Side-chain swaps in a minibinder against a PRC-barrel protein

The target is a PRC-barrel domain-containing protein from Heliobacteriaceae.

Target sequence: MLKGRDVIHLPVVHPATGKTIGRVTDLMVDTKEGRVTGLLLAAEGESANRRIDWTQAVYDRDVIRTEAEPAPHEQQASDDPAQEPAASGEPSPAAPILLCLSRCEGHPVRTQAGRPLGQVGDILFEPAQGQLTAVEVSDGLMQDLLTGRLQLPWPDVTEWRTDTVIVADHWQDAWQRERE

Starting binder: QEYQESLVVKDENGENVRVYSKIPYEELENMKPVDVWLRLPNGDRVLAEFFRDKKTGDLYLIGAPREKRKAGQQQ

Folding the sequences together gives this model.
Amino acid sequence: MLKGRDVIHLPVVHPATGKTIGRVTDLMVDTKEGRVTGLLLAAEGESANRRIDWTQAVYDRDVIRTEAEPAPHEQQASDDPAQEPAASGEPSPAAPILLCLSRCEGHPVRTQAGRPLGQVGDILFEPAQGQLTAVEVSDGLMQDLLTGRLQLPWPDVTEWRTDTVIVADHWQDAWQRERE
Amino acid sequence: QEYQESLVVKDENGENVRVYSKIPYEELENMKPVDVWLRLPNGDRVLAEFFRDKKTGDLYLIGAPREKRKAGQQQ
């Protein structure tokens, strides 16, 4: 199980040569499927990000290994607006909403009924396929330091919008049990 | 607006250090992870892992506290 913070900062190397091609600067998340789909990297001294599909990356504690050639990535990779659910048959599948983790950190998290729970702090995911297992929710830095953050299972995320995360209502009292 | 939060706390030497919640995604290559005991404003002490900025000494939270001692319980 990895957090985004376990991966962001790691060198990216070619497996045969060990040559460093960059360092991880961000992660791309498919917010509908709940999966890390790619990583962004930059070579030392360069500001432009490049992208590798997550399935072409191998996590090895201190490095990310890949044989893939990084592709150019737009610095302003935009979030697509959430598409309305189809009321009946769809003419085409809705495009996934891909967000950079750096743009998600700090977004409000609330229940379906509107109870605020805090802000996105990080994600937890399985390294093999990048499947999200939880969203880490912060209720403030003091609370983070005293008791840690809330680990909110991915199945309880009911909707991940471009600026908000909506979760199942049974989480409405999550913080009360953990403050003792 | 982008979420940002910081606290000024005491390190194990009693010196002030600033701790941030959000990590600086583009600057982490100049930092190293460290385990640090901090004394929080309420007097509790916590051990947690942070990125430490080598130039400023600022800390950026990586993970949950591993140990905690409440102010009224630190003998």

All structures and binding effects described here are computed predictions, and none has been measured in an experiment.

Round 1. The swap K22R leaves predicted binding essentially unchanged. In a binder loop, Lys22 hydrogen-bonds to the backbone of target Ser102 and rests against target Glu105. Arginine keeps both contacts and adds a salt bridge to Glu105, with no evident benefit. The starting design remains the incumbent, the best design so far and the base for the next swap.

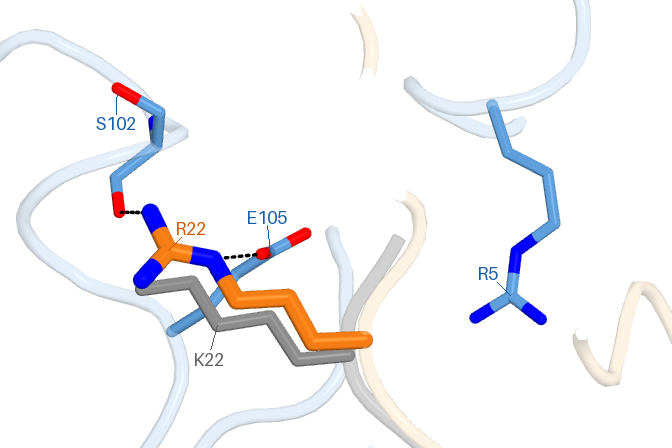
K22R beside target Arg5, Ser102 and Glu105, with the old side chain gray, the new one orange and target residues blue. Each close-up shows one of several predicted models, with close polar atoms joined by dashes; the text counts only contacts that most of the models share.

Round 2. P65D is predicted to impair binding. The binder's loop residue Pro65 lies against Leu145 and Thr147 of a target helix, whereas aspartate makes no lasting contact. A short, charged side chain is probably a poor substitute for a nonpolar ring on this surface.

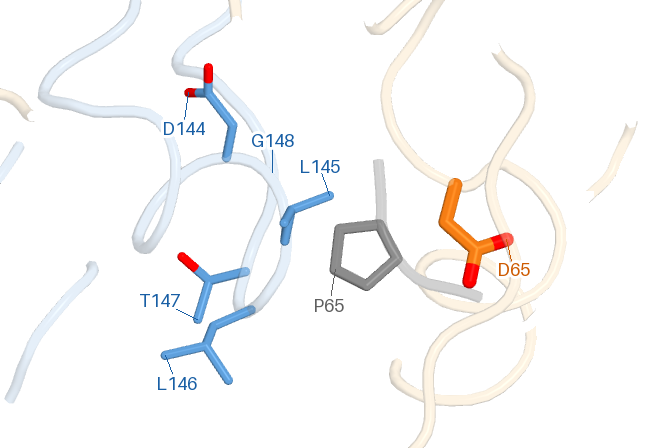
P65D and the target stretch from Asp144 to Gly148.

Round 3. K22E and F51M together have a strongly negative predicted effect. The variant cannot be placed reliably on the target, so its contacts are unknown. Reversing the charge at binder position 22 may repel target Glu105, while the strand swap at 51 removes the ring that touched target His9. Their shares of the damage cannot be separated.

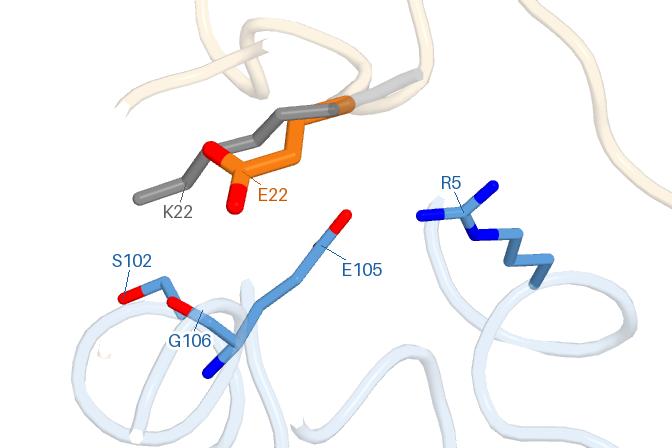
K22E near target Ser102 and Glu105, with the variant laid onto the earlier design's pose.

Round 4. For I23Q with N42V, both in binder loops, the predicted effect is negative. Gln23 touches target Arg5, as isoleucine did, and adds a backbone hydrogen bond to target Glu105. Binder Ser21 gains one to target Arg149. Val42, however, loses asparagine's contact with target Met142. The added hydrogen bonds do not make a better design, and either swap could be responsible.

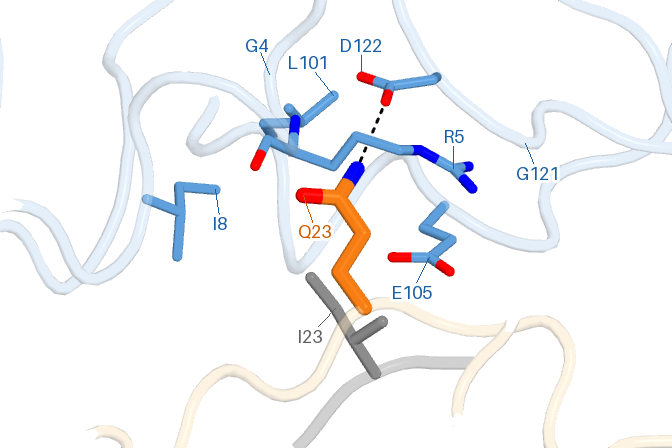
I23Q among target residues including Arg5, Ile8 and Glu105.

Round 5. Pairing L7H with Y25N is predicted to impair binding. On the binder's first strand, His7 still meets target Leu141 and Met142, but offers these hydrophobic residues a more polar partner. Binder Tyr25, in a loop, covered target Ile8 and Ser102 and hydrogen-bonded to Glu105; asparagine instead bonds only to the backbone of target Thr25. Binder Lys22 gains a salt bridge to Glu105, among other small changes. Poorer nonpolar packing at either swapped site is a plausible cause.

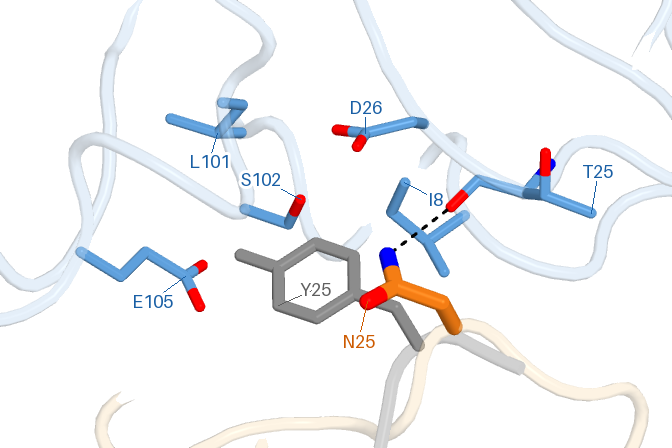
Y25N with target Ile8, Thr25, Ser102 and Glu105.

Round 6. The predicted effect of P65F is negative. Phenylalanine spreads over more of the target than proline, from Leu145 to Gly148, and binder Leu28 and Met31 gain backbone hydrogen bonds to target His9. Meanwhile, binder Leu40 and Asn42 lose target Met142, and binder Phe50 loses target Leu145. The bulky ring seems to win its own contacts at the expense of the existing fit around the helix.

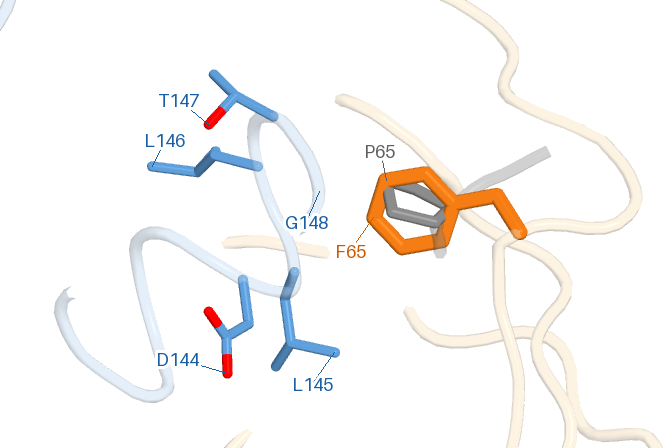
P65F alongside target Leu145, Leu146, Thr147 and Gly148.

Round 7. Y25F combined with F51N is predicted to impair binding severely. No dependable pose emerges. The first swap removes the hydroxyl that bonded to target Glu105, and the second replaces the ring beside target His9 with a small polar group. As in round 3, binder position 51 loses its aromatic side chain, which is suggestive, but an accompanying swap again prevents assigning blame.

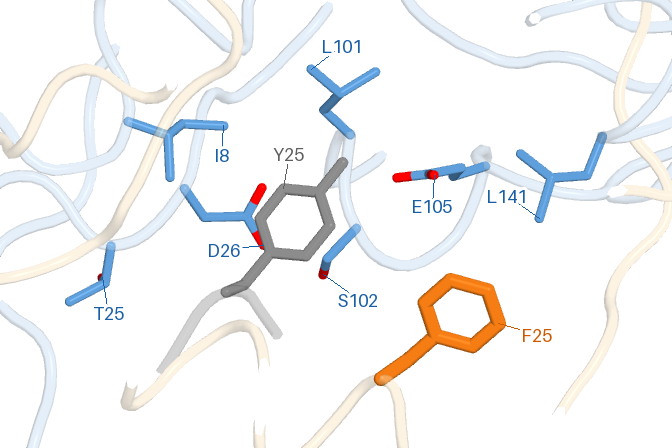
Y25F near target Ile8, Ser102 and Glu105, with the variant superposed on the earlier design's pose.

Round 8. With L61M, the predicted effect is neutral. This binder strand position keeps its backbone hydrogen bond to target Arg5 and its contact with target Asp144, but no longer reaches Leu145. New contacts elsewhere, including binder Ile62 against Arg5, may compensate. Another hydrophobic side chain of similar size appears tolerable, and the incumbent keeps leucine.

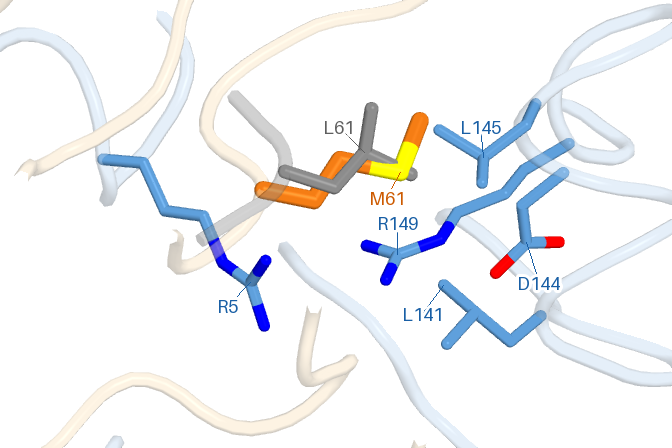
L61M with target Arg5, Asp144 and Leu145.

Round 9. L7I and I23M together make no appreciable difference to predicted binding. Binder Ile7 retains target Leu141 but loses Met142, while binder Met23 touches target Ile8 as well as Arg5 and adds a backbone hydrogen bond to Glu105. Gains and losses may cancel. Binder Asn42 also leaves Met142, which suggests that this contact is not essential. Neither swap is kept.

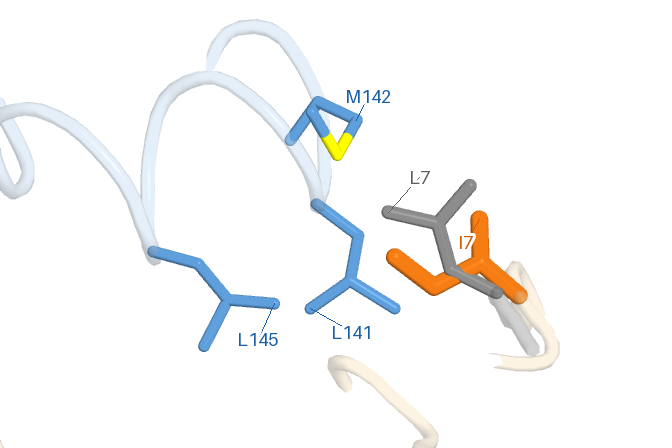
L7I facing target Leu141, Met142 and Leu145.

Round 10. S21L has a strongly negative predicted effect. The binder's loop residue Ser21 makes a backbone hydrogen bond to target Arg5 and another hydrogen bond to target Arg149. With leucine, the binder's placement becomes too uncertain to read contacts. The larger side chain, which cannot hydrogen-bond, may not fit this partly polar spot.

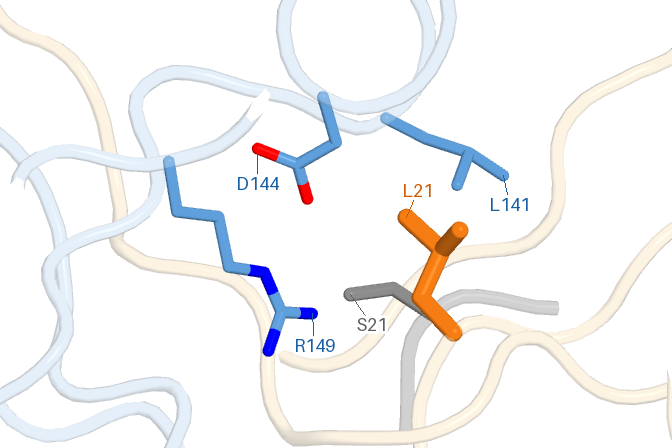
S21L near target Leu141, Asp144 and Arg149, with the variant laid onto the earlier design's pose.

Round 11. F51W together with K68R is predicted to improve binding. Binder Trp51 has no steady contact with the target, although phenylalanine touched His9. On the binder's last strand, Arg68 lies against target Leu146 just as lysine did. Binder Tyr25 gains a backbone hydrogen bond to target His9. These contacts do not clearly explain the improvement or credit either swap, and both pass into the new incumbent.

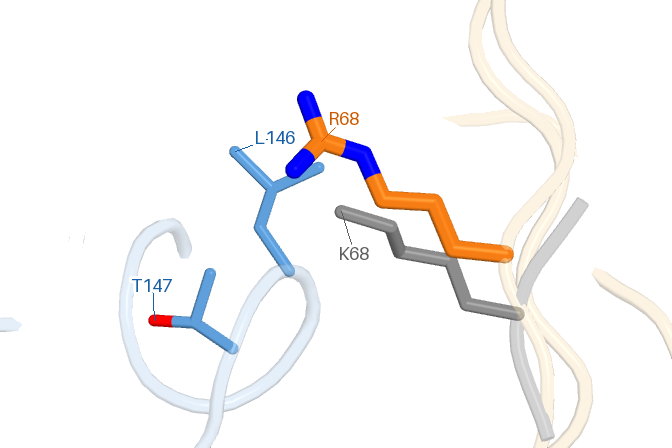
K68R beside target Leu146 and Thr147.

Round 12. For S21R with R68K, the predicted effect is negative. In the incumbent, Ser21 only grazes target Glu105, Leu141 and Arg149. Arginine there forms a salt bridge to Glu105, and binder Lys68 keeps the contact with target Leu146. Extra bulk at 21 would fit round 10, but the loss could equally come from undoing part of round 11.

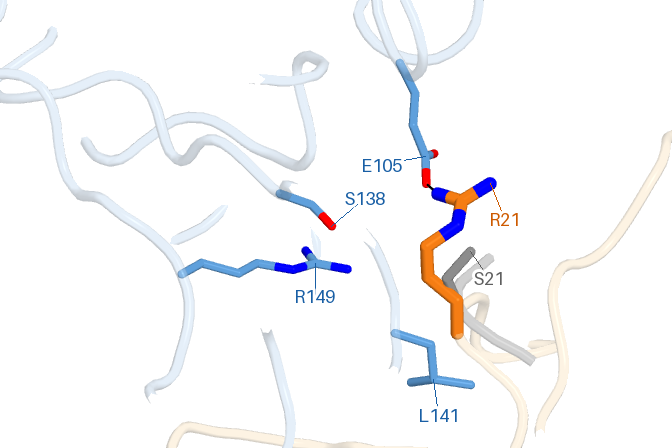
S21R with target Glu105, Leu141 and Arg149.

Round 13. Y25K and W51Y are jointly predicted to impair binding greatly. Binder Tyr25 sat against target Arg5 and Ile8 and made a backbone hydrogen bond to His9; lysine holds none of these. Binder Tyr51, like tryptophan, has no persistent target partner. The pose shifts, separating binder Val19 from target Leu141 and breaking the backbone bond from binder Ile62 to Arg5. Trading a ring for a positive charge near Arg5 is a plausible cause, though not an isolated one.

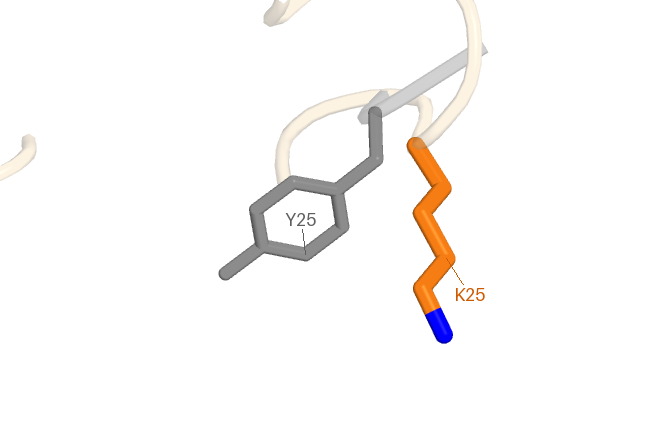
Y25K with the old binder laid onto the new pose and no target residue close enough to draw.

Round 14. The predicted effect of R68Y is strongly negative. Tyrosine still touches target Leu146, but binder Asp44 loses that leucine, and binder Tyr25 loses its backbone bond to target His9. A flexible, positively charged side chain at 68 may help position Asp44 in a way that a rigid ring cannot, although the contacts only partly explain so large a drop.

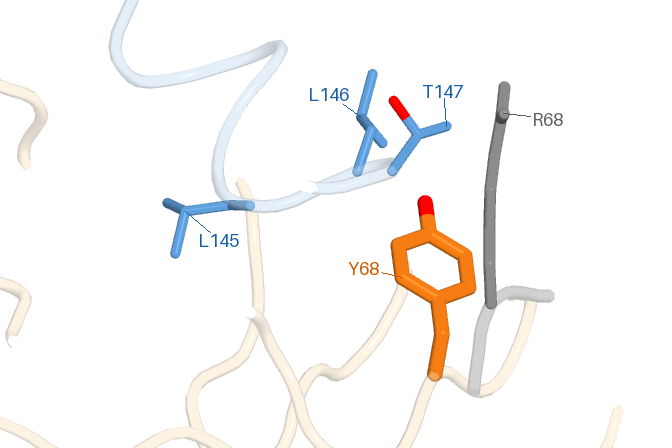
R68Y next to target Leu145, Leu146 and Thr147.

Round 15. E5Y is predicted to impair binding sharply. Binder Glu5, in the N-terminal loop, lies over target Gly140 and Leu141 and hydrogen-bonds to the Leu141 backbone. Tyrosine merely brushes target Met142, the pose moves, and binder Tyr25 loses target Arg5, Ile8 and His9. Carboxylates suit the exposed backbone amides at the start of a helix, so Glu5 may anchor the binder by capping this one.

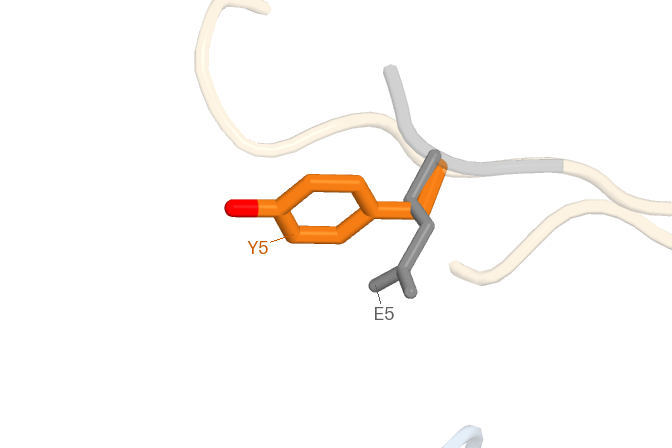
E5Y with the old binder superposed on the new pose and no target residue within drawing range.

Round 16. For L61D, the predicted effect is large and negative. Binder Leu61 rested on target Asp144 and Leu145. With aspartate, the binder adopts a different pose, in which this residue only skims target Leu141 and Met142. Since methionine was tolerated, the likely trouble is lost hydrophobic surface combined with a negative charge beside Asp144.

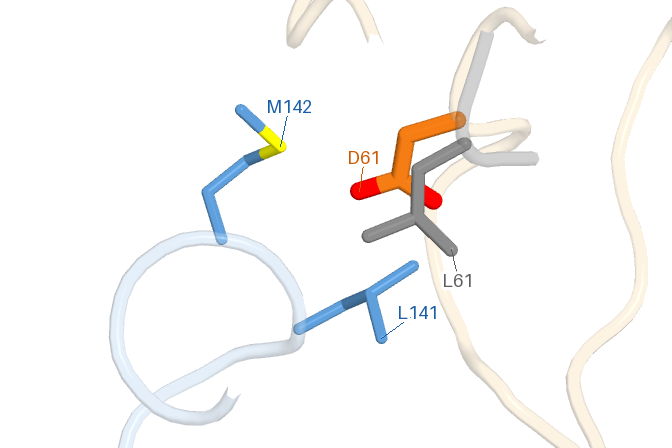
L61D with target Leu141 and Met142, the old binder laid onto the new pose.

Round 17. I62N has a positive predicted effect. This binder loop position makes a backbone hydrogen bond to target Arg5 with either side chain. Binder Pro65 extends its contact to target Gly148, while binder Tyr25 loses its backbone bond to target His9. Asparagine may let the loop settle more comfortably, but the contacts offer no firm explanation. The variant becomes the incumbent.

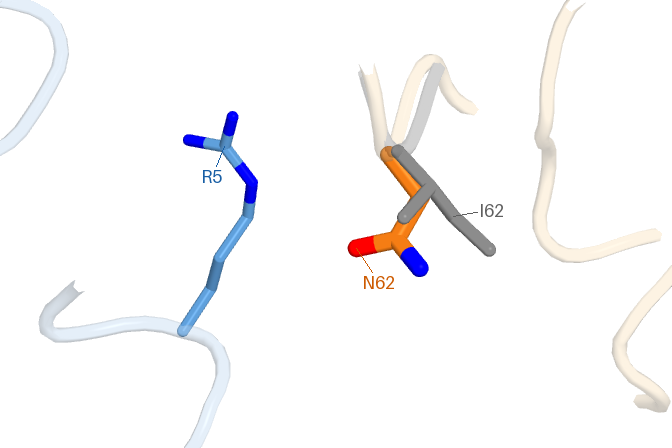
I62N beside target Arg5.

The best design overall is the round 17 incumbent, carrying F51W, I62N and K68R. It is predicted to bind better than the starting design, and its interface is modelled with confidence.

Final binder: QEYQESLVVKDENGENVRVYSKIPYEELENMKPVDVWLRLPNGDRVLAEFWRDKKTGDLYLNGAPRERRKAGQQQ

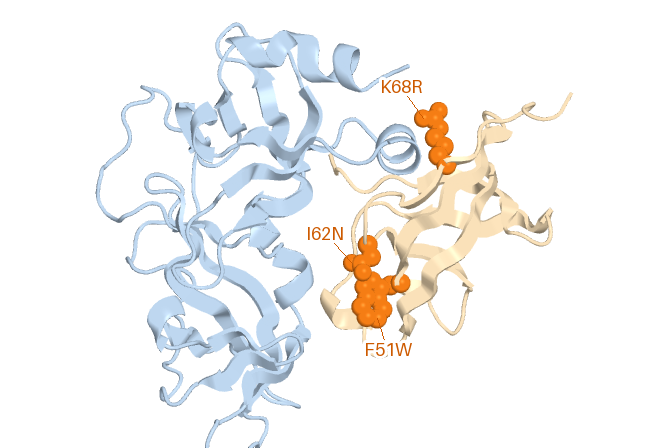
The final complex, with the target pale blue, the binder pale orange and the side chains changed by F51W, I62N and K68R as orange spheres.

The predictions favor a binder that surrounds the target's hydrophobic helix face, formed by Leu141, Met142, Leu145 and Leu146. Binder Leu7, Val19, Leu40, Pro41, Val46, Phe50, Leu61 and Pro65 supply the nonpolar surface, though only 7, 61 and 65 were varied. Position 61 accepts leucine or methionine, and compact proline suits 65. Around this patch, the favored binder residues are glutamate at 5 to bond to the start of the helix, small serine at 21, and arginine at 68 against Leu146.

Near target Arg5, Ile8 and Glu105, the predictions favor binder asparagine at 62, lysine or arginine at 22, and tyrosine at 25. The case for Tyr25 rests on paired swaps, as does that for Trp51, which has no steady target contact, and for arginine over lysine at 68. The predictions argue against aspartate at 61 or 65, bulk at 21, and the aromatic rings tried at 5, 65 and 68. They also give little reason to pursue an extra salt bridge or hydrogen bond for its own sake, since several variants gain one and fare no better.